Researcher: The target is a bacterial MaoC-like domain-containing protein: MKVGQRLPDLVRTVTLTDMVAYGGATWDSHRLHYDPSFAVSAGMERPVVDGQMLGALFGEQLTRCLEKGQWISRLFFRNTAPTYANETVVCEAEVIGVDDGLTVIRLRASVGNRLVVAAAGAELSTTAM

The starting nanobody, numbered sequentially like the target, is: QVQLQESGGGLVQPGGSLRLSCAASGTISNIEYLGWYRQAPGKERELVASINKRGKAFYAESVEGRFTISRDNVKNTLYLQMNSLKPEDTAMYYCRDAFSPSWGQGTQVTVSS

This is the structural model for those sequences.
């Protein structure tokens, strides 16, 4: 990987079914993520995608690009705006640092023109052997 | 949240040097990665150098060995020392929090004989 290189985008439409399945797999059954009436009563348009689910999308994107012996040693992000059920998320990645055994990635995620994750990054490490 | 202001650009001859400064409106010590980007006429912005909060620097191949990025967390200032300047380095230079969506006005660097 080279400084300035863009990695392939991940594009994912997050369905309400996916969100319910995610909640079941992670024991996160908060009504905000699956109940339309509750989401509206809390001031949201529709059920909101769990913020950790967006982190899982970044993890999936980066895993597709790992070189032999690389692993994700650090992943951090902060949700900037809600992502709603059945929206299509585009995850983008740019290499911002490459040094012996360490690659640094800038991440962001958007739905159309709305940045849902504006401040995110990852570190890819190579096992020393 | 933190506002960054670029300065120190100018006109220099090939082989010359410039030091760019990036003054922050607040504390930068917790900013994970700071970076310098540049945009030449008719080209997209490109990452030139980045530096983490512990001071580890990373460089694009085109500037490695010639440019040095540094950060002063006491003065809340990011620097780019540019040596052995080439006409190809002519661009508007921007500093930013690497993970911020926003850009400043930049500072022009022109390398011409």
């Amino acid at each position: 990987m080279k400084v300035g290189q863009r990695l392939p985008d991940l594009v994912r439409t997050v369905t309400l079914t996916d969100m319910v399945a995610y909640g079941g797999a992670t024991w996160d059954s908060h009504r905000l993520h699956y109940d339309p009436s509750f989401a509206v009563s809390a001031g949201m348009e529709r059920p909101v995608v769990d913020g950790q689910m967006l982190g899982a999308l970044f993890g999936e994107q980066l895993t597709r690009c790992l070189e032999k012996g690389q692993w994700i040693s650090r992943l951090f992000f902060r949700n900037t705006a809600p992502t709603y059920a059945n929206e299509t998320v585009v995850c983008e990645a740019e290499v911002i640092g490459v040094d012996d055994g360490l690659t640094v990635i800038r991440l962001r995620a958007s739905v159309g023109n709305r940045l849902v994750v504006a401040a995110a990054g990852a570190e890819l490490s190579t096992t020393a052997m | 949240q933190v506002q960054l202001q670029e300065s120190g650009g100018g006109l220099v001859q090939p082989g010359g040097s410039l030091r760019l400064s990036c003054a922050a409106s607040g504390t930068i010590s917790n900013i994970e990665y700071l970076g310098w980007y540049r945009q030449a006429p008719g080209k997209e912005r490109e990452l030139v150098a980045s530096i983490n909060k512990r001071g580890k620097a990373f460089y694009a191949e085109s500037v490695e060995g010639r440019f040095t990025i540094s950060r002063d967390n006491v003065k809340n200032t990011l620097y780019l020392q540019m040596n052995s300047l080439k006409p190809e380095d002519t661009a508007m230079y921007y500093c930013r929090d690497a993970f911020s969506p926003s850009w400043g006005q930049g500072t022009q660097v022109t390398v011409s004989s």

Modeller: All structures and binding outcomes here come from computation, not from experiment.

Researcher: The first step changes the binder's F58→Y, in CDR2. What is the predicted effect on binding?

Modeller: Negligible. Both rings lie against target G97, V98 and D99. Tyrosine trades target V104 for V3, while binder F99 loses target A119. The parent sequence, meaning the best so far, stays.

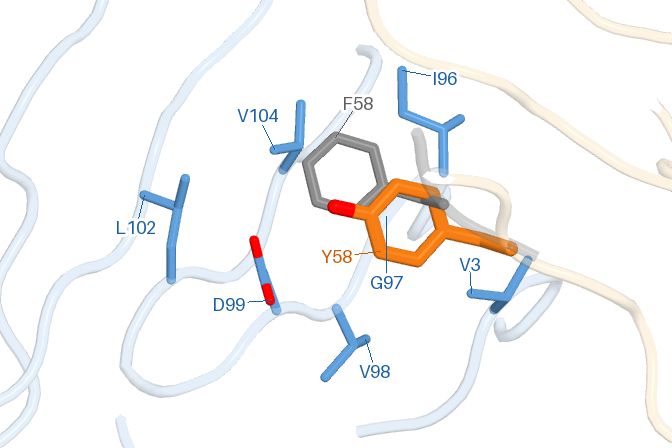
F58→Y near target G97, V98 and D99, with the old side chain gray, the new one orange and target residues blue. Dashes in these pictures mark polar contacts in a single prediction; the text follows the consensus of the predictions, so the two can differ.

Researcher: Briefly, S50→K and F58→L in CDR2, with P101→L in CDR3?

Modeller: They greatly impair predicted binding and are dropped. Binder S50 hydrogen-bonds to the backbone of target I96, and binder P101 rests against target L115 and A118. The variant has no reliable placement, and no single change can be blamed.

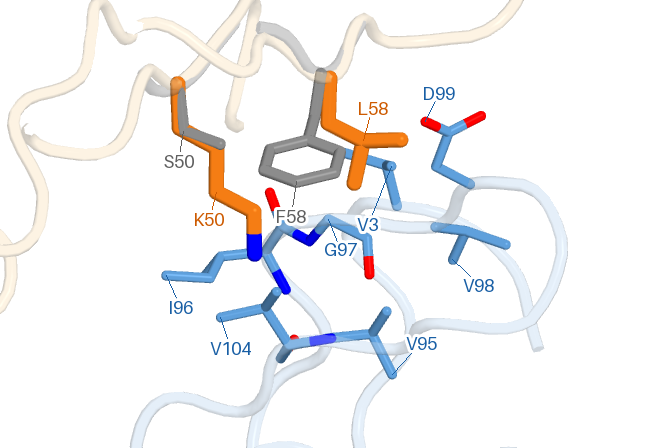
F58→L and S50→K near target I96 to D99, overlaid on the parent's pose.

Researcher: Would you expect Y33→I, in CDR1, to destabilise the complex?

Modeller: Yes, severely, so the parent stays. The tyrosine covers target I96 and V104, whereas with isoleucine the binding position becomes uncertain. Both can pack against hydrophobic groups, so the broad ring probably matters.

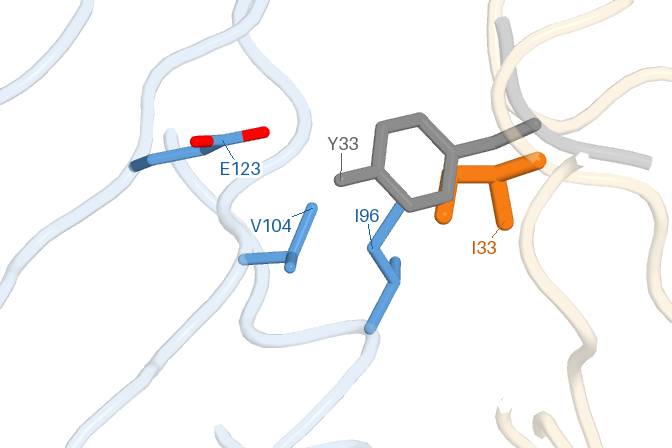
Y33→I beside target I96 and V104.

Researcher: How would you sum up S50→Y, A98→Y and P101→W together?

Modeller: A steep predicted decline, with no dependable docking, so none is kept. Binder A98, in CDR3, only grazes target I96 and R106. Three small residues become bulky aromatics, which may crowd the interface.

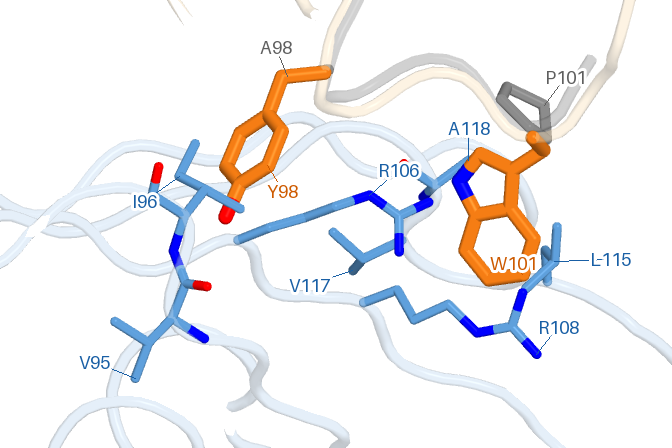
P101→W and A98→Y near target I96, R106, L115 and A118, overlaid on the parent's pose.

Researcher: What about S50→G and binding?

Modeller: It impairs predicted binding, and serine stays. Glycine has no hydroxyl to offer the backbone of target I96, which may be why the modelled complex becomes uncertain.

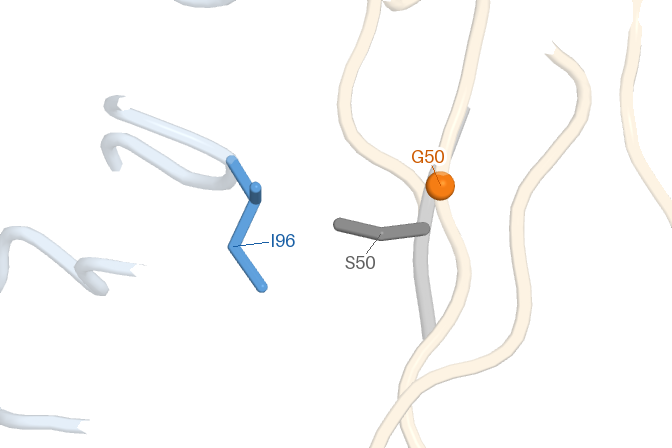
S50→G beside target I96.

Researcher: Would Y33→H destabilise the complex?

Modeller: Yes, that is the prediction, though less than with isoleucine, and it is discarded. No trustworthy arrangement emerges. Histidine keeps a ring, but a smaller, more polar one that probably covers target I96 and V104 poorly.

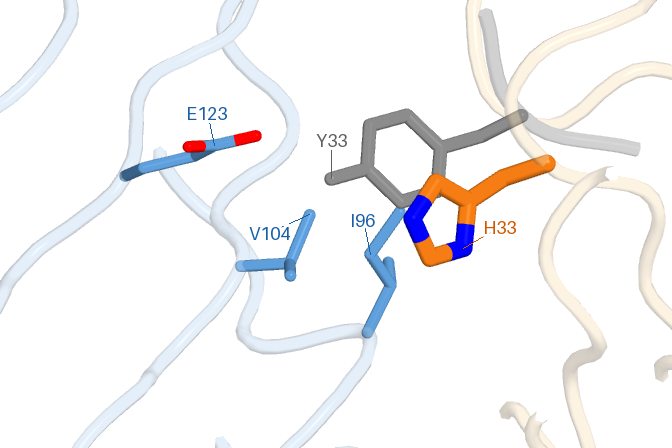
Y33→H beside target I96 and V104.

Researcher: What is the predicted consequence of S50→T?

Modeller: Neutral. Threonine preserves the hydrogen bond to the backbone of target I96 and adds some packing against that residue. A small hydroxyl side chain seems sufficient, and the parent keeps serine.

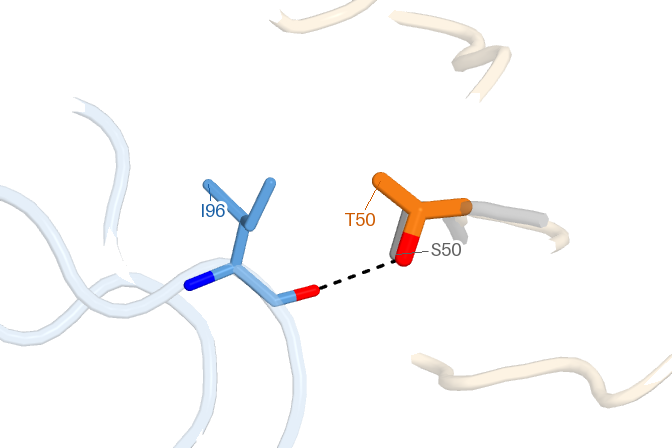
S50→T beside target I96.

Researcher: Briefly, Y59→R in CDR2?

Modeller: Essentially no predicted effect, so the parent stands. Either side chain just brushes target V3, suggesting that this position is peripheral.

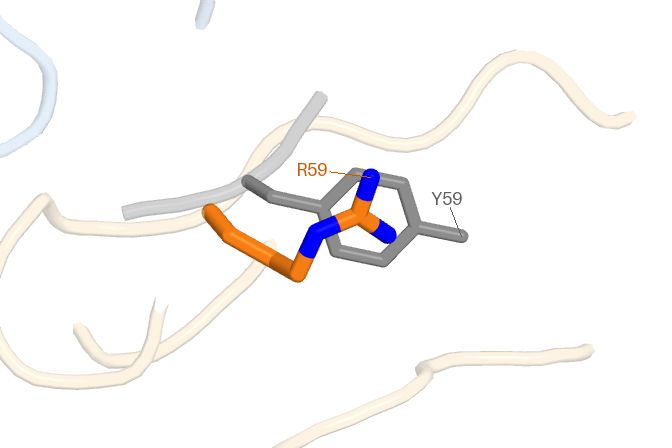
Y59→R, with no target residue near enough to be drawn.

Researcher: Would you expect F58→R to destabilise the complex?

Modeller: Yes, strongly, and phenylalanine stays. Arginine could in principle pair with target D99, but the variant finds no convincing position. A flexible, charged chain probably cannot replace a ring lying along target G97 to D99.

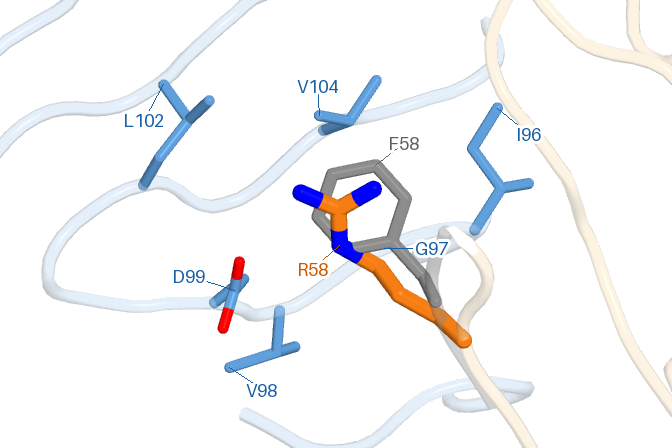
F58→R near target G97, V98, D99 and V104.

Researcher: A verdict on A98→L?

Modeller: Improvement, as modelled. Where alanine hardly reaches target I96 and R106, leucine packs against I96, plausibly filling spare room beside that hydrophobic side chain. The binder's framework Y37 also gains contact with target E94. L98 joins the parent sequence.

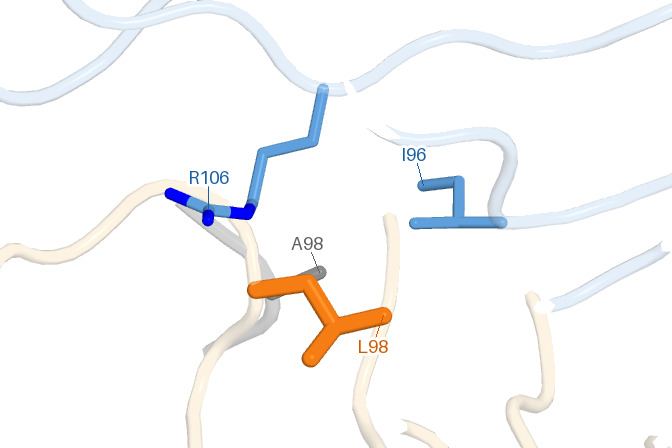
A98→L beside target I96 and R106.

Researcher: And Y33→W and binding?

Modeller: It improves predicted binding and is carried forward. Tryptophan meets the same target I96 and V104, and the binder's framework L47 gains target G4. Given the isoleucine and histidine results, a large aromatic surface appears to suit this patch.

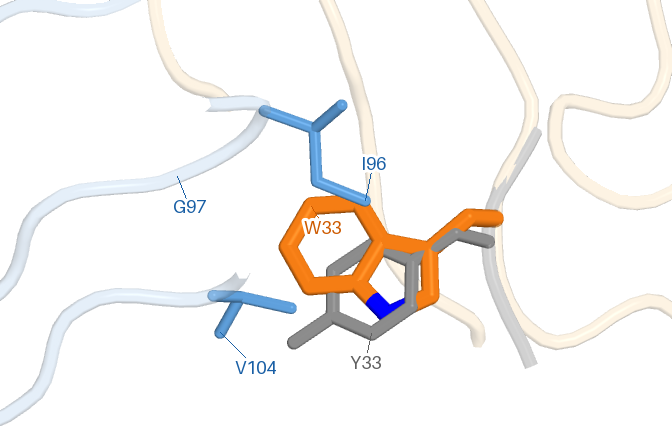
Y33→W beside target I96, G97 and V104.

Researcher: Would S50→E, F58→W and L98→H together destabilise the complex?

Modeller: Yes, a large loss is expected, so the parent remains. They remove the serine hydroxyl, enlarge the ring near target D99 and put a polar group against target I96. Without a credible pose, their effects cannot be separated.

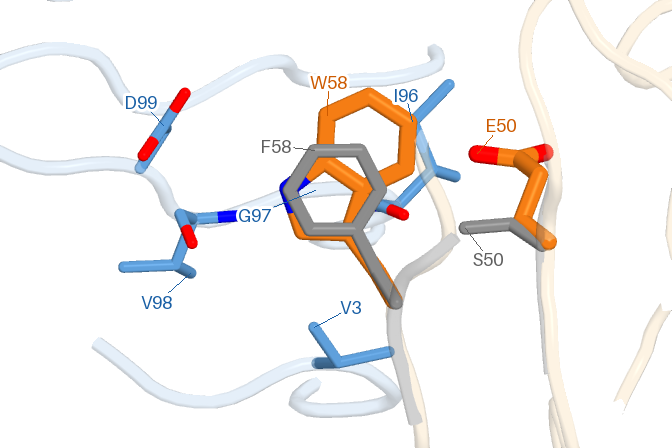
F58→W and S50→E near target I96 to D99, overlaid on the parent's pose.

Researcher: Your short verdict on W33→L, A57→G and P101→T?

Modeller: A sharp predicted decline, with uncertain docking, and all are dropped. Binder A57, in CDR2, has no consistent target contact, while P101 touches target A118. Losing the ring over target I96 and V104 is a plausible cause, but it isn't isolated here.

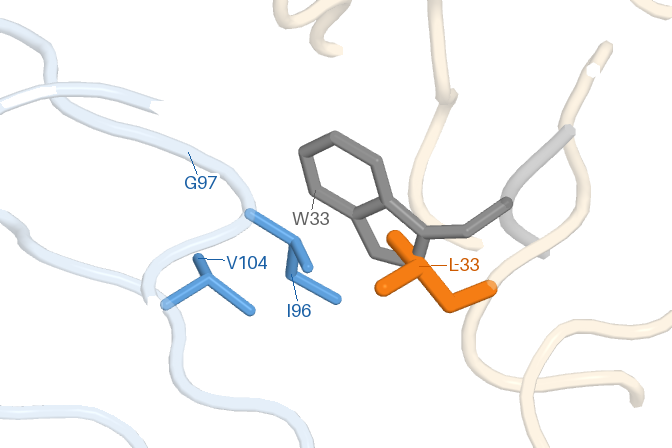
W33→L beside target I96, G97 and V104.

Researcher: Briefly, W33→I with R96→W and F99→L in CDR3?

Modeller: They impair predicted binding badly, leaving no reliable pose, and the parent is retained. Replacing binder R96 removes a positive charge near target R106, which might help. But two rings also go, including binder F99, which spans target F76, I96, R106 and A119 to G121.

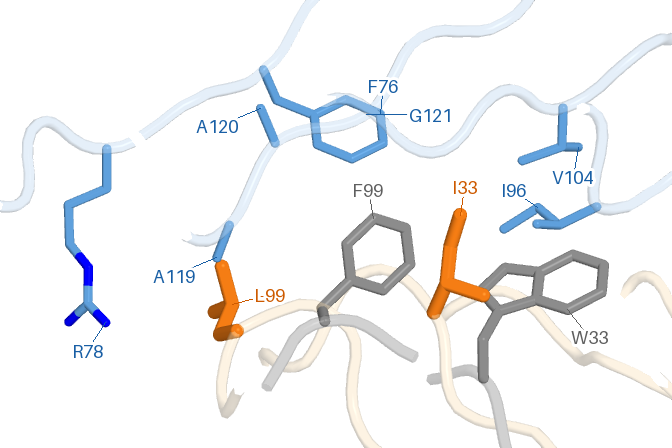
F99→L and W33→I near target F76, I96, V104 and A119 to G121.

Researcher: Would you expect A57→G, F58→Y and F99→Y to destabilise the complex?

Modeller: No, it is likely stabilised, and all three enter the parent sequence. Binder Y58 keeps its packing and adds a hydrogen bond to target D99. Binder Y99 keeps the phenylalanine's contacts except target A119, and binder G57 has no regular partner. Binder Y37 also gains a hydrogen bond to target R106. F58→Y alone was neutral in an earlier parent, so the credit belongs to the combination.

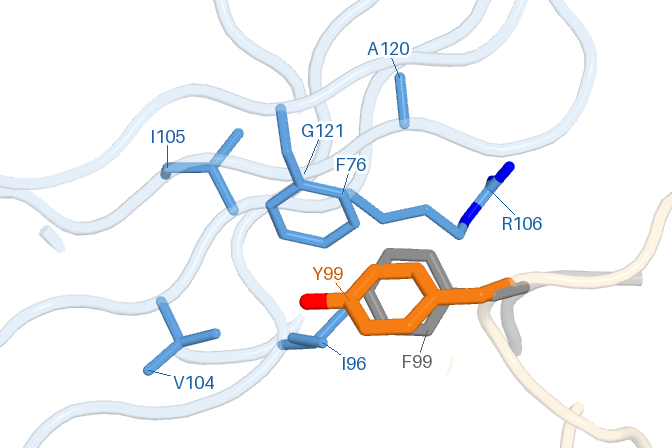
F99→Y among target F76, I96, R106, A120 and G121.

Researcher: In a word or two, S50→D?

Modeller: Major decline, in the prediction, so serine stays. Aspartate touches target I96 but loses the backbone hydrogen bond, perhaps because a carboxylate cannot donate one. Binder W33 loses target G97, binder Y37 loses its bond to target R106, and binder R96 nears the like-charged target R108. Binder Y99 gives up target F76, gaining contact with A119 and a bond to the A120 backbone, which apparently doesn't compensate.

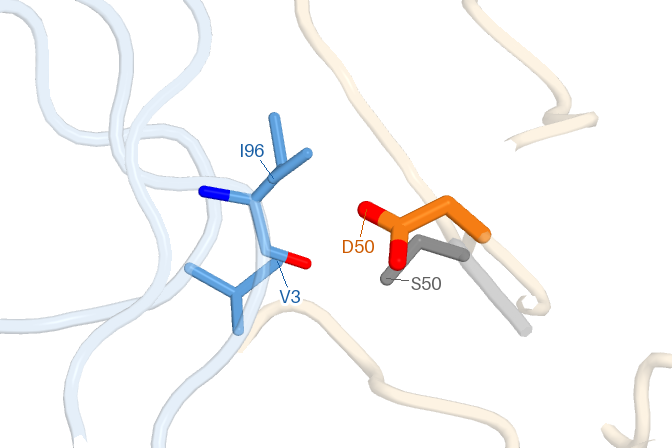
S50→D near target V3 and I96.

Researcher: What do S50→D, R96→N and Y99→F do to binding together?

Modeller: They greatly impair it in the prediction and are not kept. No dependable placement remains. Removing the binder's positive charge near target R106 and restoring phenylalanine does not rescue the aspartate variant.

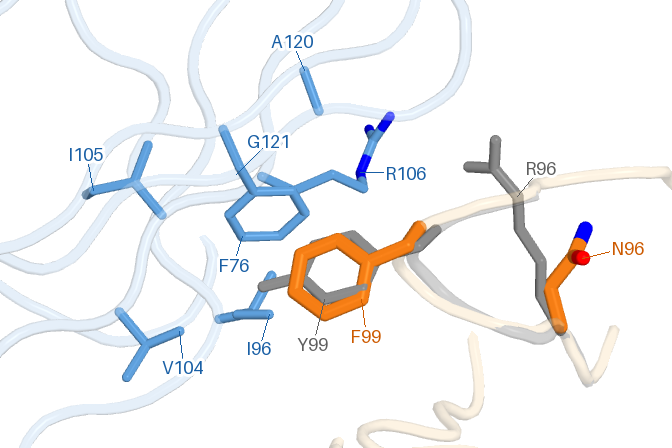
Y99→F and R96→N near target F76, I96 and R106, overlaid on the parent's pose.

Researcher: Would S50→P destabilise the complex?

Modeller: Yes, it likely would, so the parent is unchanged. Proline touches target V3 and I96 but cannot donate the hydrogen bond. Binder W33 again loses target G97, and binder Y37 its bond to target R106. Packing seems a poor substitute for the hydroxyl.

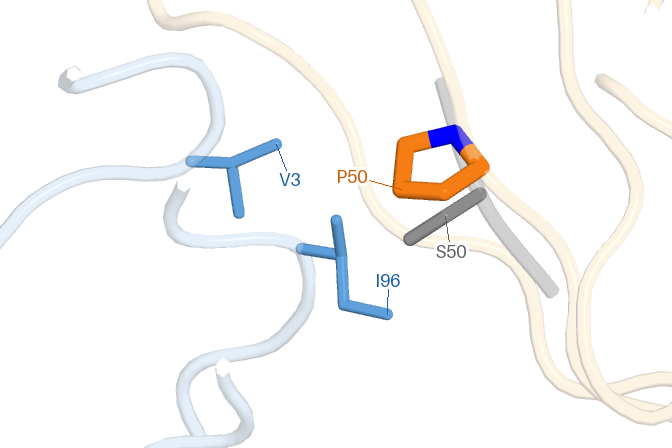
S50→P near target V3 and I96.

Researcher: Which design is best overall?

Modeller: The one carrying Y33→W, A57→G, F58→Y, A98→L and F99→Y. It is predicted to bind far better than the start, with a confidently modelled interface: QVQLQESGGGLVQPGGSLRLSCAASGTISNIEWLGWYRQAPGKERELVASINKRGKGYYAESVEGRFTISRDNVKNTLYLQMNSLKPEDTAMYYCRDLYSPSWGQGTQVTVSS

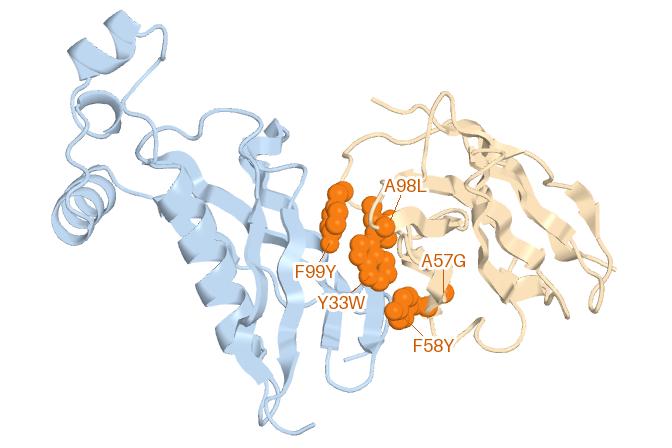
The final complex, with the target pale blue, the binder pale orange and the side chains that differ from the start as orange spheres.

Researcher: What does this target want from a binder?

Modeller: The predictions favor hydrophobic cover around target I96, which binder W33, L47, L98 and Y99 all touch. That means a large aromatic at binder position 33, leucine over alanine at 98, and serine or threonine at 50 to bond with the I96 backbone. Phenylalanine or tyrosine suits 58, along target G97 to D99, and also 99, against target F76, R106, A120 and G121. The best design has tyrosine at both.

Polar contacts surround this core. Binder E32, K56 and E61 form salt bridges with target R74, D99 and K2 respectively, and binder Y37 hydrogen-bonds to target E94 and R106, though none of those binder positions is varied here.

The predictions disfavor isoleucine or histidine at 33, arginine at 58, and glycine, proline or aspartate at 50. Binder R96 and P101 change only within combinations that fare poorly, so their own preferences remain open.